# Mutating a nanobody against a ParB/Sulfiredoxin domain-containing protein

The target is a ParB/Sulfiredoxin domain-containing protein: MGKTYSVDALLDLTRNTPVVDFDLKRVTWMIDDDYDVKRMRAADISVPIIVTQLPTGEWVTLDGYHRVIKAAWQEKRKTIPAKIVTPQMLKTL

The starting nanobody, numbered sequentially along its chain: QVQLQESGGGLVQPGGSLRLSCAASGSSFRRFVHGWYRQPPGKQREWVATIAKKNKTYYADSVKGRFAISRDNAKNTVYLQMNDLKPEDTAVYYCNAYQPNGLSWGQGTQVTVSS

Predicted starting complex, target first:
Amino acid sequence: MGKTYSVDALLDLTRNTPVVDFDLKRVTWMIDDDYDVKRMRAADISVPIIVTQLPTGEWVTLDGYHRVIKAAWQEKRKTIPAKIVTPQMLKTL
Amino acid sequence: QVQLQESGGGLVQPGGSLRLSCAASGSSFRRFVHGWYRQPPGKQREWVATIAKKNKTYYADSVKGRFAISRDNAKNTVYLQMNDLKPEDTAVYYCNAYQPNGLSWGQGTQVTVSS
């Protein structure tokens, strides 16, 4: 059964997950120069992003891509609030 | 949203080869991190291989040298070439895609390696 997880499902899954200050350098490798500028400018970087770590050790966003771009490139922040989701948590979706 | 569909599974003898395909539909394929995972009978799903930006590839130790992940961005397809197959490679194989704002899984394709 193929699945695509919605942002609403991720928000529900992480309702009780602690918010941490997350090092933006871990996810800026994902940024492509082909992004929606209007979405980036409108992003609220106080809203925690959702991230997970791949088996490779690399981190990816599951939610908050435009918040990452805004925080890193426009606002020049070093950290962003984030909720970390484990592979085990994702299996419950 | 991205939809993923695996194909290419089947029954093969030990030492044989199969090539699995994972066709993606939807937006933003070129920015995806794609992976292959497998679920052996009665066991938990385990990671097999990943292809990331700039076609960097990563493999689980159990498949290094035998499996090769690749992709064709023009066809929105990721491949897993499986060579020198062993009975322990028997599993349902799933592809996934990590998008900037999303995670998608395919429905799986059965690979059976039996003498």
């Amino acid at each position: 059964m193929g699945k695509t997880y919605s942002v609403d499902a991720l928000l529900d899954l992480t309702r009780n997950t602690p918010v941490v200050d997350f090092d933006l350098k871990r996810v800026t490798w994902m940024i492509d120069d082909d992004y929606d500028v209007k979405r980036m400018r409108a992003a609220d970087i106080s809203v925690p992003i959702i991230v997970t770590q791949l088996p490779t050790g690399e981190w990816v966003t599951l939610d908050g891509y435009h918040r990452v771009i805004k925080a890193a490139w426009q606002e020049k922040r070093k950290t962003i609030p984030a909720k970390i989701v484990t592979p085990q948590m994702l299996k419950t979706l | 949203q991205v939809q993923l569909q695996e194909s290419g599974g089947g029954l093969v003898q030990p030492g044989g080869s199969l090539r699995l395909s994972c066709a993606a539909s939807g937006s933003s394929f070129r920015r995806f991190v794609h992976g292959w995972y497998r679920q052996p009978p009665g066991k938990q799903r385990e990671w097999v291989a990943t292809i990331a930006k700039k076609n960097k590839t990563y493999y689980a130790d159990s498949v290094k040298g035998r499996f090769a992940i690749s992709r064709d961005n023009a066809k929105n397809t990721v491949y897993l070439q499986m060579n020198d197959l062993k009975p322990e490679d028997t599993a349902v194989y799933y592809c996934n895609a990590y998008q900037p704002n999303g995670l998608s899984w395919g429905q799986g394709t059965q690979v059976t390696v039996s003498s």

All structures and binding effects here come from computation, not measurement.

1. Binder K54, in CDR2, has no steady contact with the target. Is K54->N tolerated without loss of predicted affinity? No, predicted affinity is lost, and the starting design remains the running best. N54 makes no steady contact either, while binder R31 loses target D32, binder V33 loses target L54, and binder K53 loses its hydrogen bond to the target W29 backbone. The effect may therefore be indirect, through a shift in the loops.

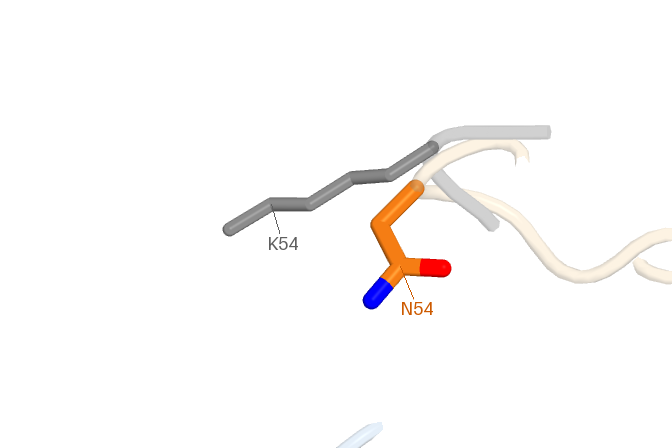
K54->N, with the old side chain gray and the new one orange; target residues, blue in close-ups, are too distant to appear here. These views use one predicted model apiece and draw its polar contacts as dashes; only those that persist from model to model count as bonds in the text.

2. In the binder's CDR3, P100 and N101 together touch target T61, G64 and Y65, while L103 and S104 hydrogen-bond to target Y5 and T4. What is the expected binding outcome of P100->R + N101->I + L103->Q + S104->I? Probably greatly diminished binding. The mutant cannot be placed reliably on the target. Changing so much of this loop may spoil its fit, but no single mutation can be blamed.

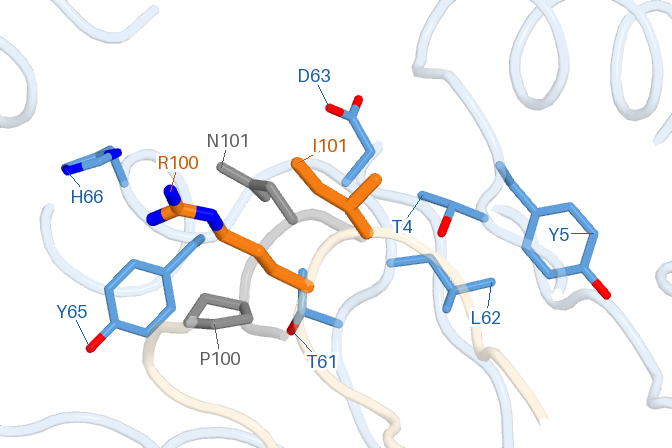
N101->I and P100->R, with target T4, Y5, T61, L62 and Y65.

3. Binder L103 lies against target Y5, and their backbones share a hydrogen bond. True or false: the L103->A mutant is predicted to bind less tightly than the running best? True, its modelled binding is weaker. Alanine keeps both kinds of contact, but binder V33 loses target L54, and binder K53 loses its bond to target W29. The larger leucine probably covers the aromatic ring better and steadies the pose.

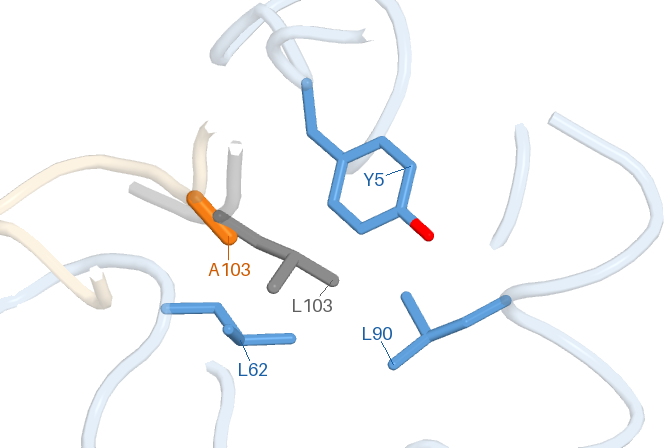
L103->A, with target Y5, L62 and L90.

4. Binder R31, in CDR1, rests against target D32. Is the R31->M mutant predicted to be a poorer binder than the running best? No, it is computed to be equivalent and is not kept. Methionine finds no steady partner, while binder Y37 gains contact with target P55. The arginine contact seems dispensable, or is offset by that gain.

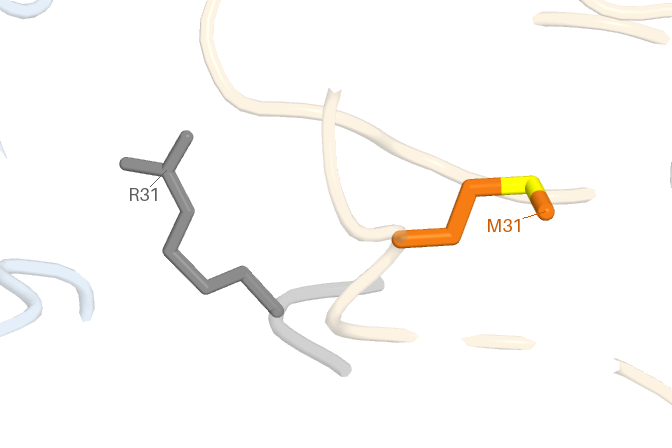
R31->M, with the old binder overlaid on the new pose and no target residue near enough to draw.

5. Binder A52 grazes target E58, and binder Y58 touches target T56 and hydrogen-bonds to the same glutamate. Binder P100 meets target T61 and Y65, and binder L103 meets target Y5. Is A52->S + Y58->L + P100->L + L103->D tolerated without loss of predicted affinity? No, the predicted loss is large, and no dependable pose emerges. Removing the tyrosine hydroxyl and putting a charge against target Y5 are both plausible causes.

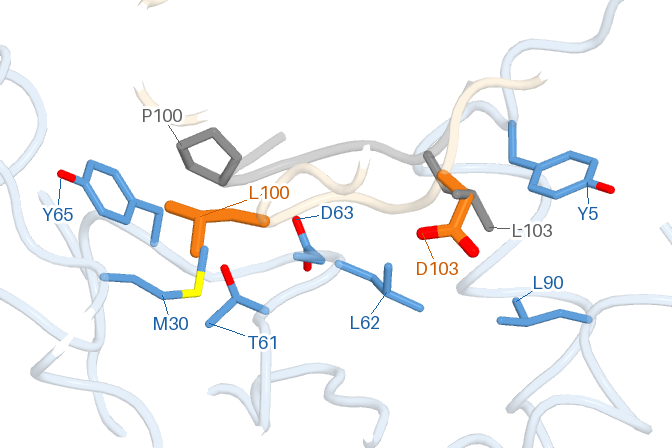
L103->D and P100->L, overlaid on the earlier pose, with target Y5, T61, L62 and Y65.

6. Binder R31 touches target D32, binder G102 pairs backbones with target L62, and binder S104 hydrogen-bonds to target T4. What is the expected binding outcome of R31->N + G102->L + S104->D? Probably much weaker binding. The pose is too uncertain to read contacts from. A leucine may crowd the close backbone approach that glycine allows, though this mutant does not isolate that effect.

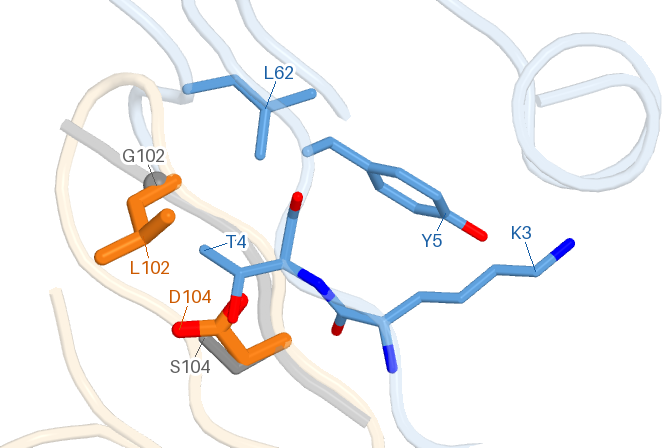
S104->D and G102->L, overlaid on the earlier pose, with target K3, T4, Y5 and L62.

7. Binder A52 grazes target E58, binder K53 lies against target W29 and M30 and bonds to the W29 backbone, and binder K54 has no steady partner. True or false: A52->L + K53->I + K54->N is predicted to weaken binding? False; modelled binding is roughly equal, and the running best stands. L52 packs against target E58 and I53 keeps the lysine's packing without its hydrogen bond, while binder V33 loses target L54. Since K54->N alone is unfavorable, the hydrophobic pair may be compensating for it.

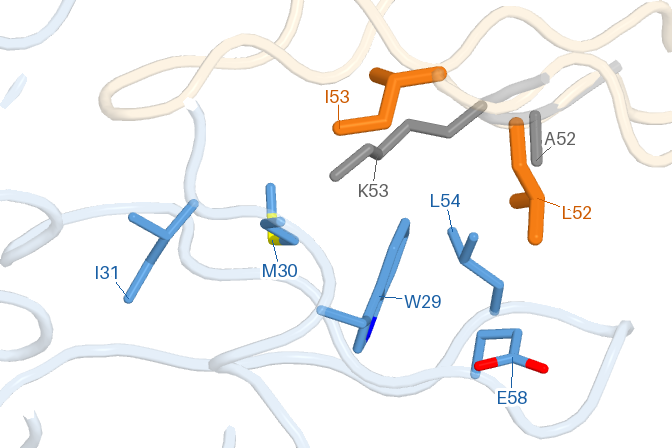
K53->I and A52->L, with target W29, M30, L54 and E58.

8. Binder K53 still touches target W29 and M30. Is the K53->R mutant predicted to be a poorer binder than the running best? No, it is an equivalent binder in the prediction, and lysine stays. Arginine keeps the packing and backbone hydrogen bond with target W29 but loses M30. One long, positive side chain apparently serves about as well as the other.

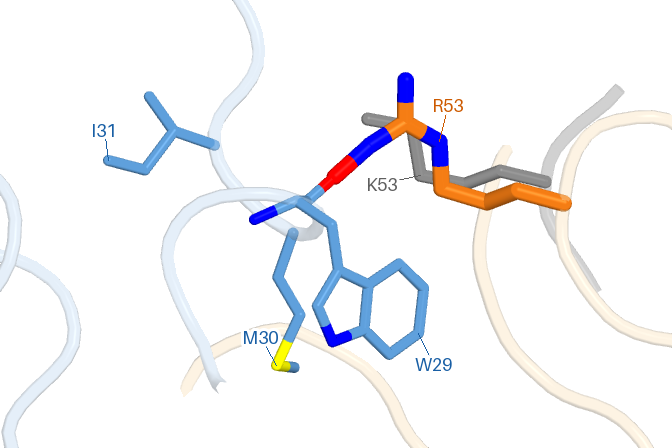
K53->R, with target W29, M30 and I31.

9. Binder V33 touches target W29 and L54, binder Y58 meets target T56 and E58, and binder L103 and S104 engage target Y5 and T4. Is V33->I + Y58->L + L103->D + S104->T tolerated without loss of predicted affinity? No, predicted affinity falls steeply, with no reliable placement on the target. Y58->L and L103->D also occur in mutant 5, which makes them suspects without proving either responsible.

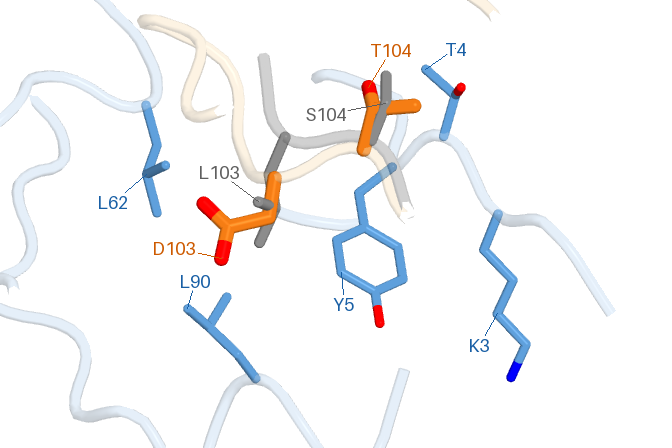
L103->D and S104->T, overlaid on the earlier pose, with target T4, Y5 and L62.

10. Binder R31 touches target D32, binder F32 has no steady partner, binder Q99 grazes target T61, and binder P100 meets target T61 and Y65. What is the expected binding outcome of R31->Y + F32->L + Q99->Y + P100->V? Probably improved binding, and this becomes the running best. L32 now packs against target M30 and Y65. Y31 has no steady contact, Y99 only brushes target T4, and V100 keeps target Y65 but loses the backbone bond to T61. Binder Y37 and L103 also gain target P55 and L62, respectively. The hydrophobic packing of L32 is a plausible explanation, but the credit belongs to the set.

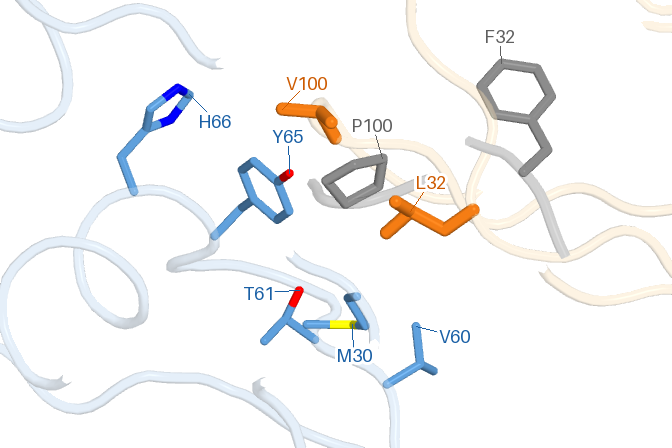
P100->V and F32->L, with target M30, V60, T61 and Y65.

11. Binder S104 both touches and hydrogen-bonds to target T4. True or false: the S104->N mutant is predicted to bind less tightly than the running best? True, predicted binding weakens, so serine stays. Asparagine preserves the local contacts, yet binder K53 loses a salt bridge to target D32, binder Y98 loses target T52, and binder L103 loses target L62. The extra bulk may nudge CDR3 out of position.

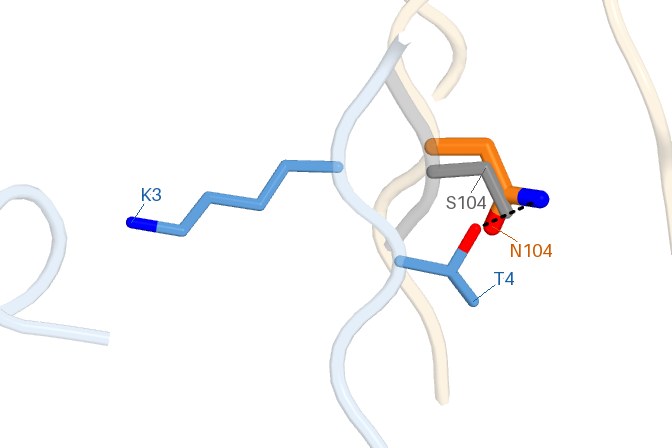
S104->N, with target K3 and T4.

12. Binder A52 has no steady target contact in the running best. Is the A52->L mutant predicted to be a poorer binder? No, it is predicted to be a better one and becomes the running best. Leucine reaches target W29 and E58. It probably fills space that alanine leaves open, between the tryptophan ring and the nonpolar stem of the glutamate. That reading also fits the apparent compensation in mutant 7.

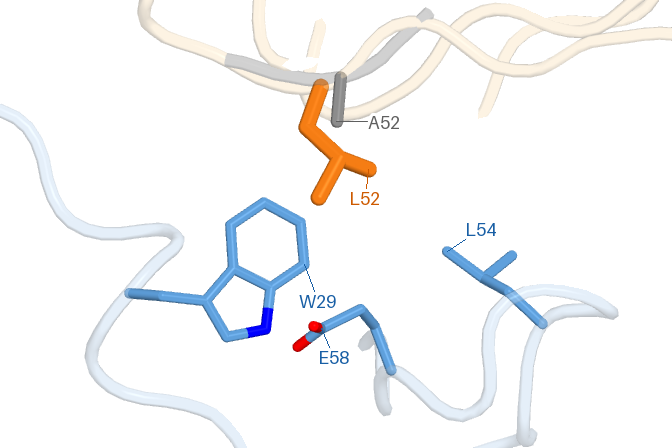
A52->L, with target W29, L54 and E58.

13. Binder V33 touches target W29 and L54, and binder V100 touches target Y65. Binder K53 lies against target W29 and M30, bonds to the target backbone at M30 and I31, and forms a salt bridge with target D32. Is V33->A + K53->I + V100->P tolerated without loss of predicted affinity? Yes, and predicted affinity even improves, so all three are carried forward. A33 only brushes target L54, I53 keeps target W29 and M30, and the restored P100 keeps target Y65. Binder K54 gains a hydrogen bond to the target I31 backbone, while binder Y98 loses target T52 and binder N101 loses its bonds to target G64 and Y65. Isoleucine may suit this hydrophobic patch, but with so much lost, the contacts do not fully explain the gain.

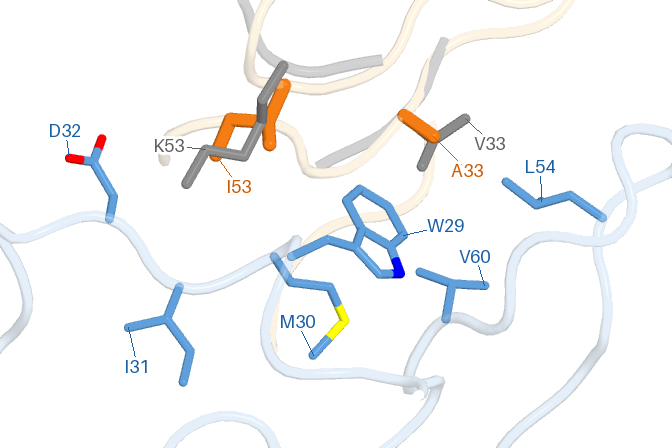
K53->I and V33->A, with target W29, M30, I31, D32 and L54.

14. Binder H34 has no steady partner, binder K54 bonds to the target I31 backbone, and binder Y99 grazes target T4 and T61. What is the expected binding outcome of H34->N + K54->N + Y99->L? Probably sharply diminished binding. N34 makes no steady contact, N54 trades the bond for a slight touch on target W29, and L99 brushes target T61. Binder L32 and L103 lose target Y65 and L62, respectively. The result agrees with the cost of K54->N in mutant 1, although the other mutations may also unsettle the loops.

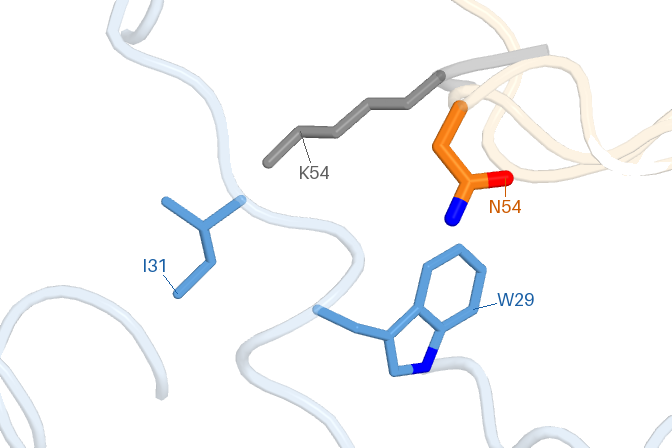
K54->N, with target W29 and I31.

15. Binder Y58, in CDR2, lies against target T56 and E58 and hydrogen-bonds to the latter. True or false: the Y58->Q mutant is predicted to bind less tightly than the running best? True, its modelled binding is far weaker. Glutamine keeps only target T56, and binder L32, L52 and K54 lose target Y65, W29 and I31, respectively. New contacts from binder R30 to target M30 and D32, and a salt bridge from binder K56 to target E58, do not make up for it. The tyrosine's ring and hydroxyl probably anchor this side of the interface.

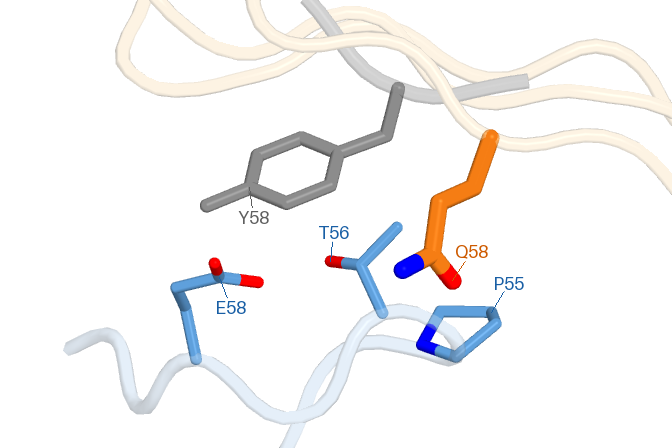
Y58->Q, with target P55, T56 and E58.

16. Binder L32 sits among target M30, V60 and Y65, binder Y58 meets target T56 and E58, and binder S104 bonds to target T4. Is the L32->I + Y58->L + S104->P mutant predicted to be a poorer binder than the running best? Yes, far poorer in the prediction, with no trustworthy pose. Losing the tyrosine may be enough, and proline could also distort the stretch that pairs with the target backbone.

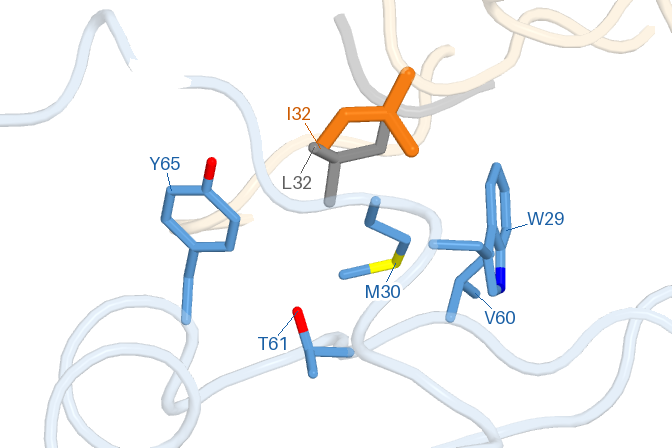
L32->I, with target W29, M30, V60 and Y65.

17. Binder R30 forms a salt bridge with target D32, and binder Y98 lies across target L54, V60 and L62. Binder Y58 meets target T56 and E58, and binder S104 meets target T4. Is R30->G + Y58->R + Y98->F + S104->K tolerated without loss of predicted affinity? No, much predicted affinity is lost, and the pose is unresolved. Binder positions 58 and 104 are each sensitive to single mutations, so little can be concluded about the other two.

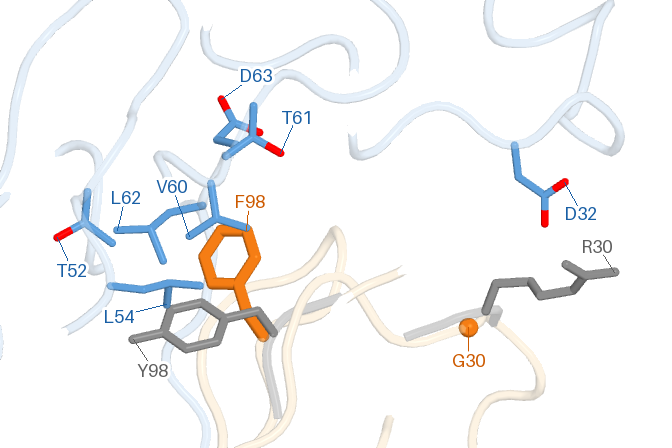
Y98->F and R30->G, overlaid on the earlier pose, with target D32, L54, V60 and L62.

18. Binder N55, in CDR2, makes no steady target contact. What is the expected binding outcome of N55->G? Probably unchanged binding, and the mutation is not kept. Glycine has no steady partner either, though binder R30 adds packing against target D32. The side chain at binder position 55 seems to contribute little.

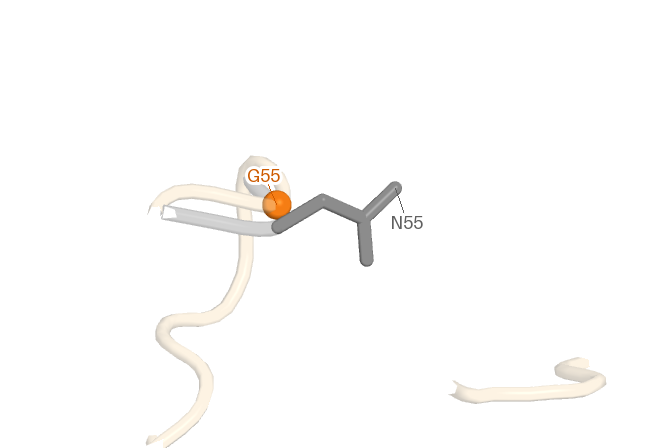
N55->G, with no target residue near enough to draw.

19. Binder S28, in CDR1, also lacks a steady partner. True or false: the S28->T mutant is predicted to bind less tightly than the running best? False; predicted binding is roughly equal, and serine stays. Threonine remains clear of the target, which probably explains the tolerance. Binder F29 gains contact with target Y35 and Y65 without evident benefit.

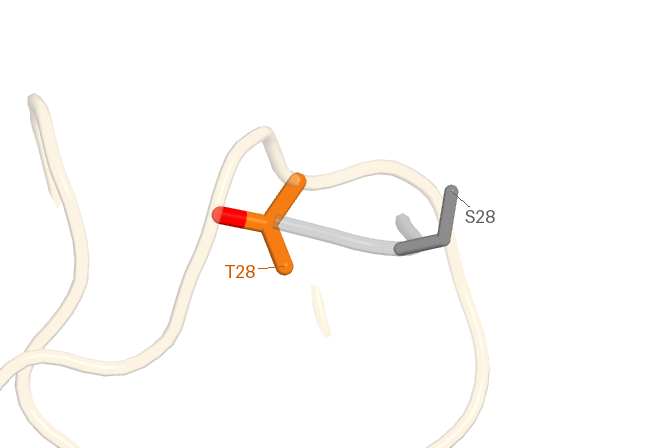
S28->T, with the old binder overlaid on the new pose and no target residue near enough to draw.

The overall best is mutant 13, which is predicted to bind far better than the starting design and has a confidently modelled interface. It carries R31->Y + F32->L + V33->A + A52->L + K53->I + Q99->Y, with position 100 back at its original proline.

Its sequence: QVQLQESGGGLVQPGGSLRLSCAASGSSFRYLAHGWYRQPPGKQREWVATILIKNKTYYADSVKGRFAISRDNAKNTVYLQMNDLKPEDTAVYYCNAYYPNGLSWGQGTQVTVSS

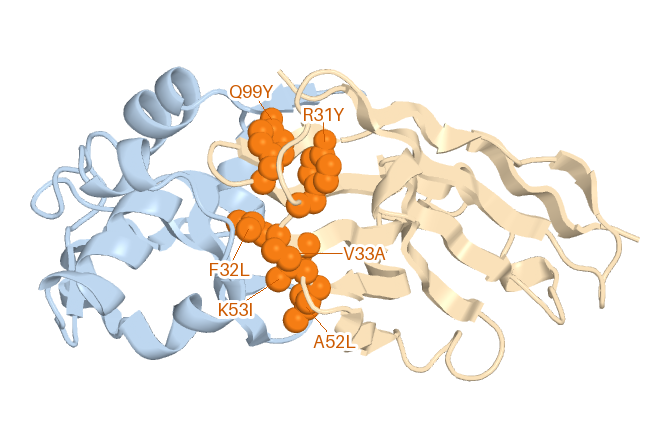
The whole final complex, with the target pale blue, the binder pale orange, and side chains that differ from the start as orange spheres.

The predictions favor a binder whose CDR3 and following framework pair with the target backbone, through binder G102, L103 and W105 against target L62, Y5 and K3. In this stretch they prefer leucine to alanine at 103, and the small serine to asparagine at 104. Nearby, the aromatic binder Y98 covers target L54, V60 and L62, though it is never mutated alone.

They also favor aliphatic side chains around target W29, M30 and Y65. Binder L52 has the clearest support, while binder L32, A33 and I53 are favored only as parts of combinations. Binder position 58 is best left as tyrosine against target T56 and E58, and binder position 54 does better with lysine than asparagine.

The predictions argue against replacing binder Y58, and against combinations that put charge, proline or extra bulk into binder positions 102 to 104. Binder positions 28, 31 and 55 appear more forgiving.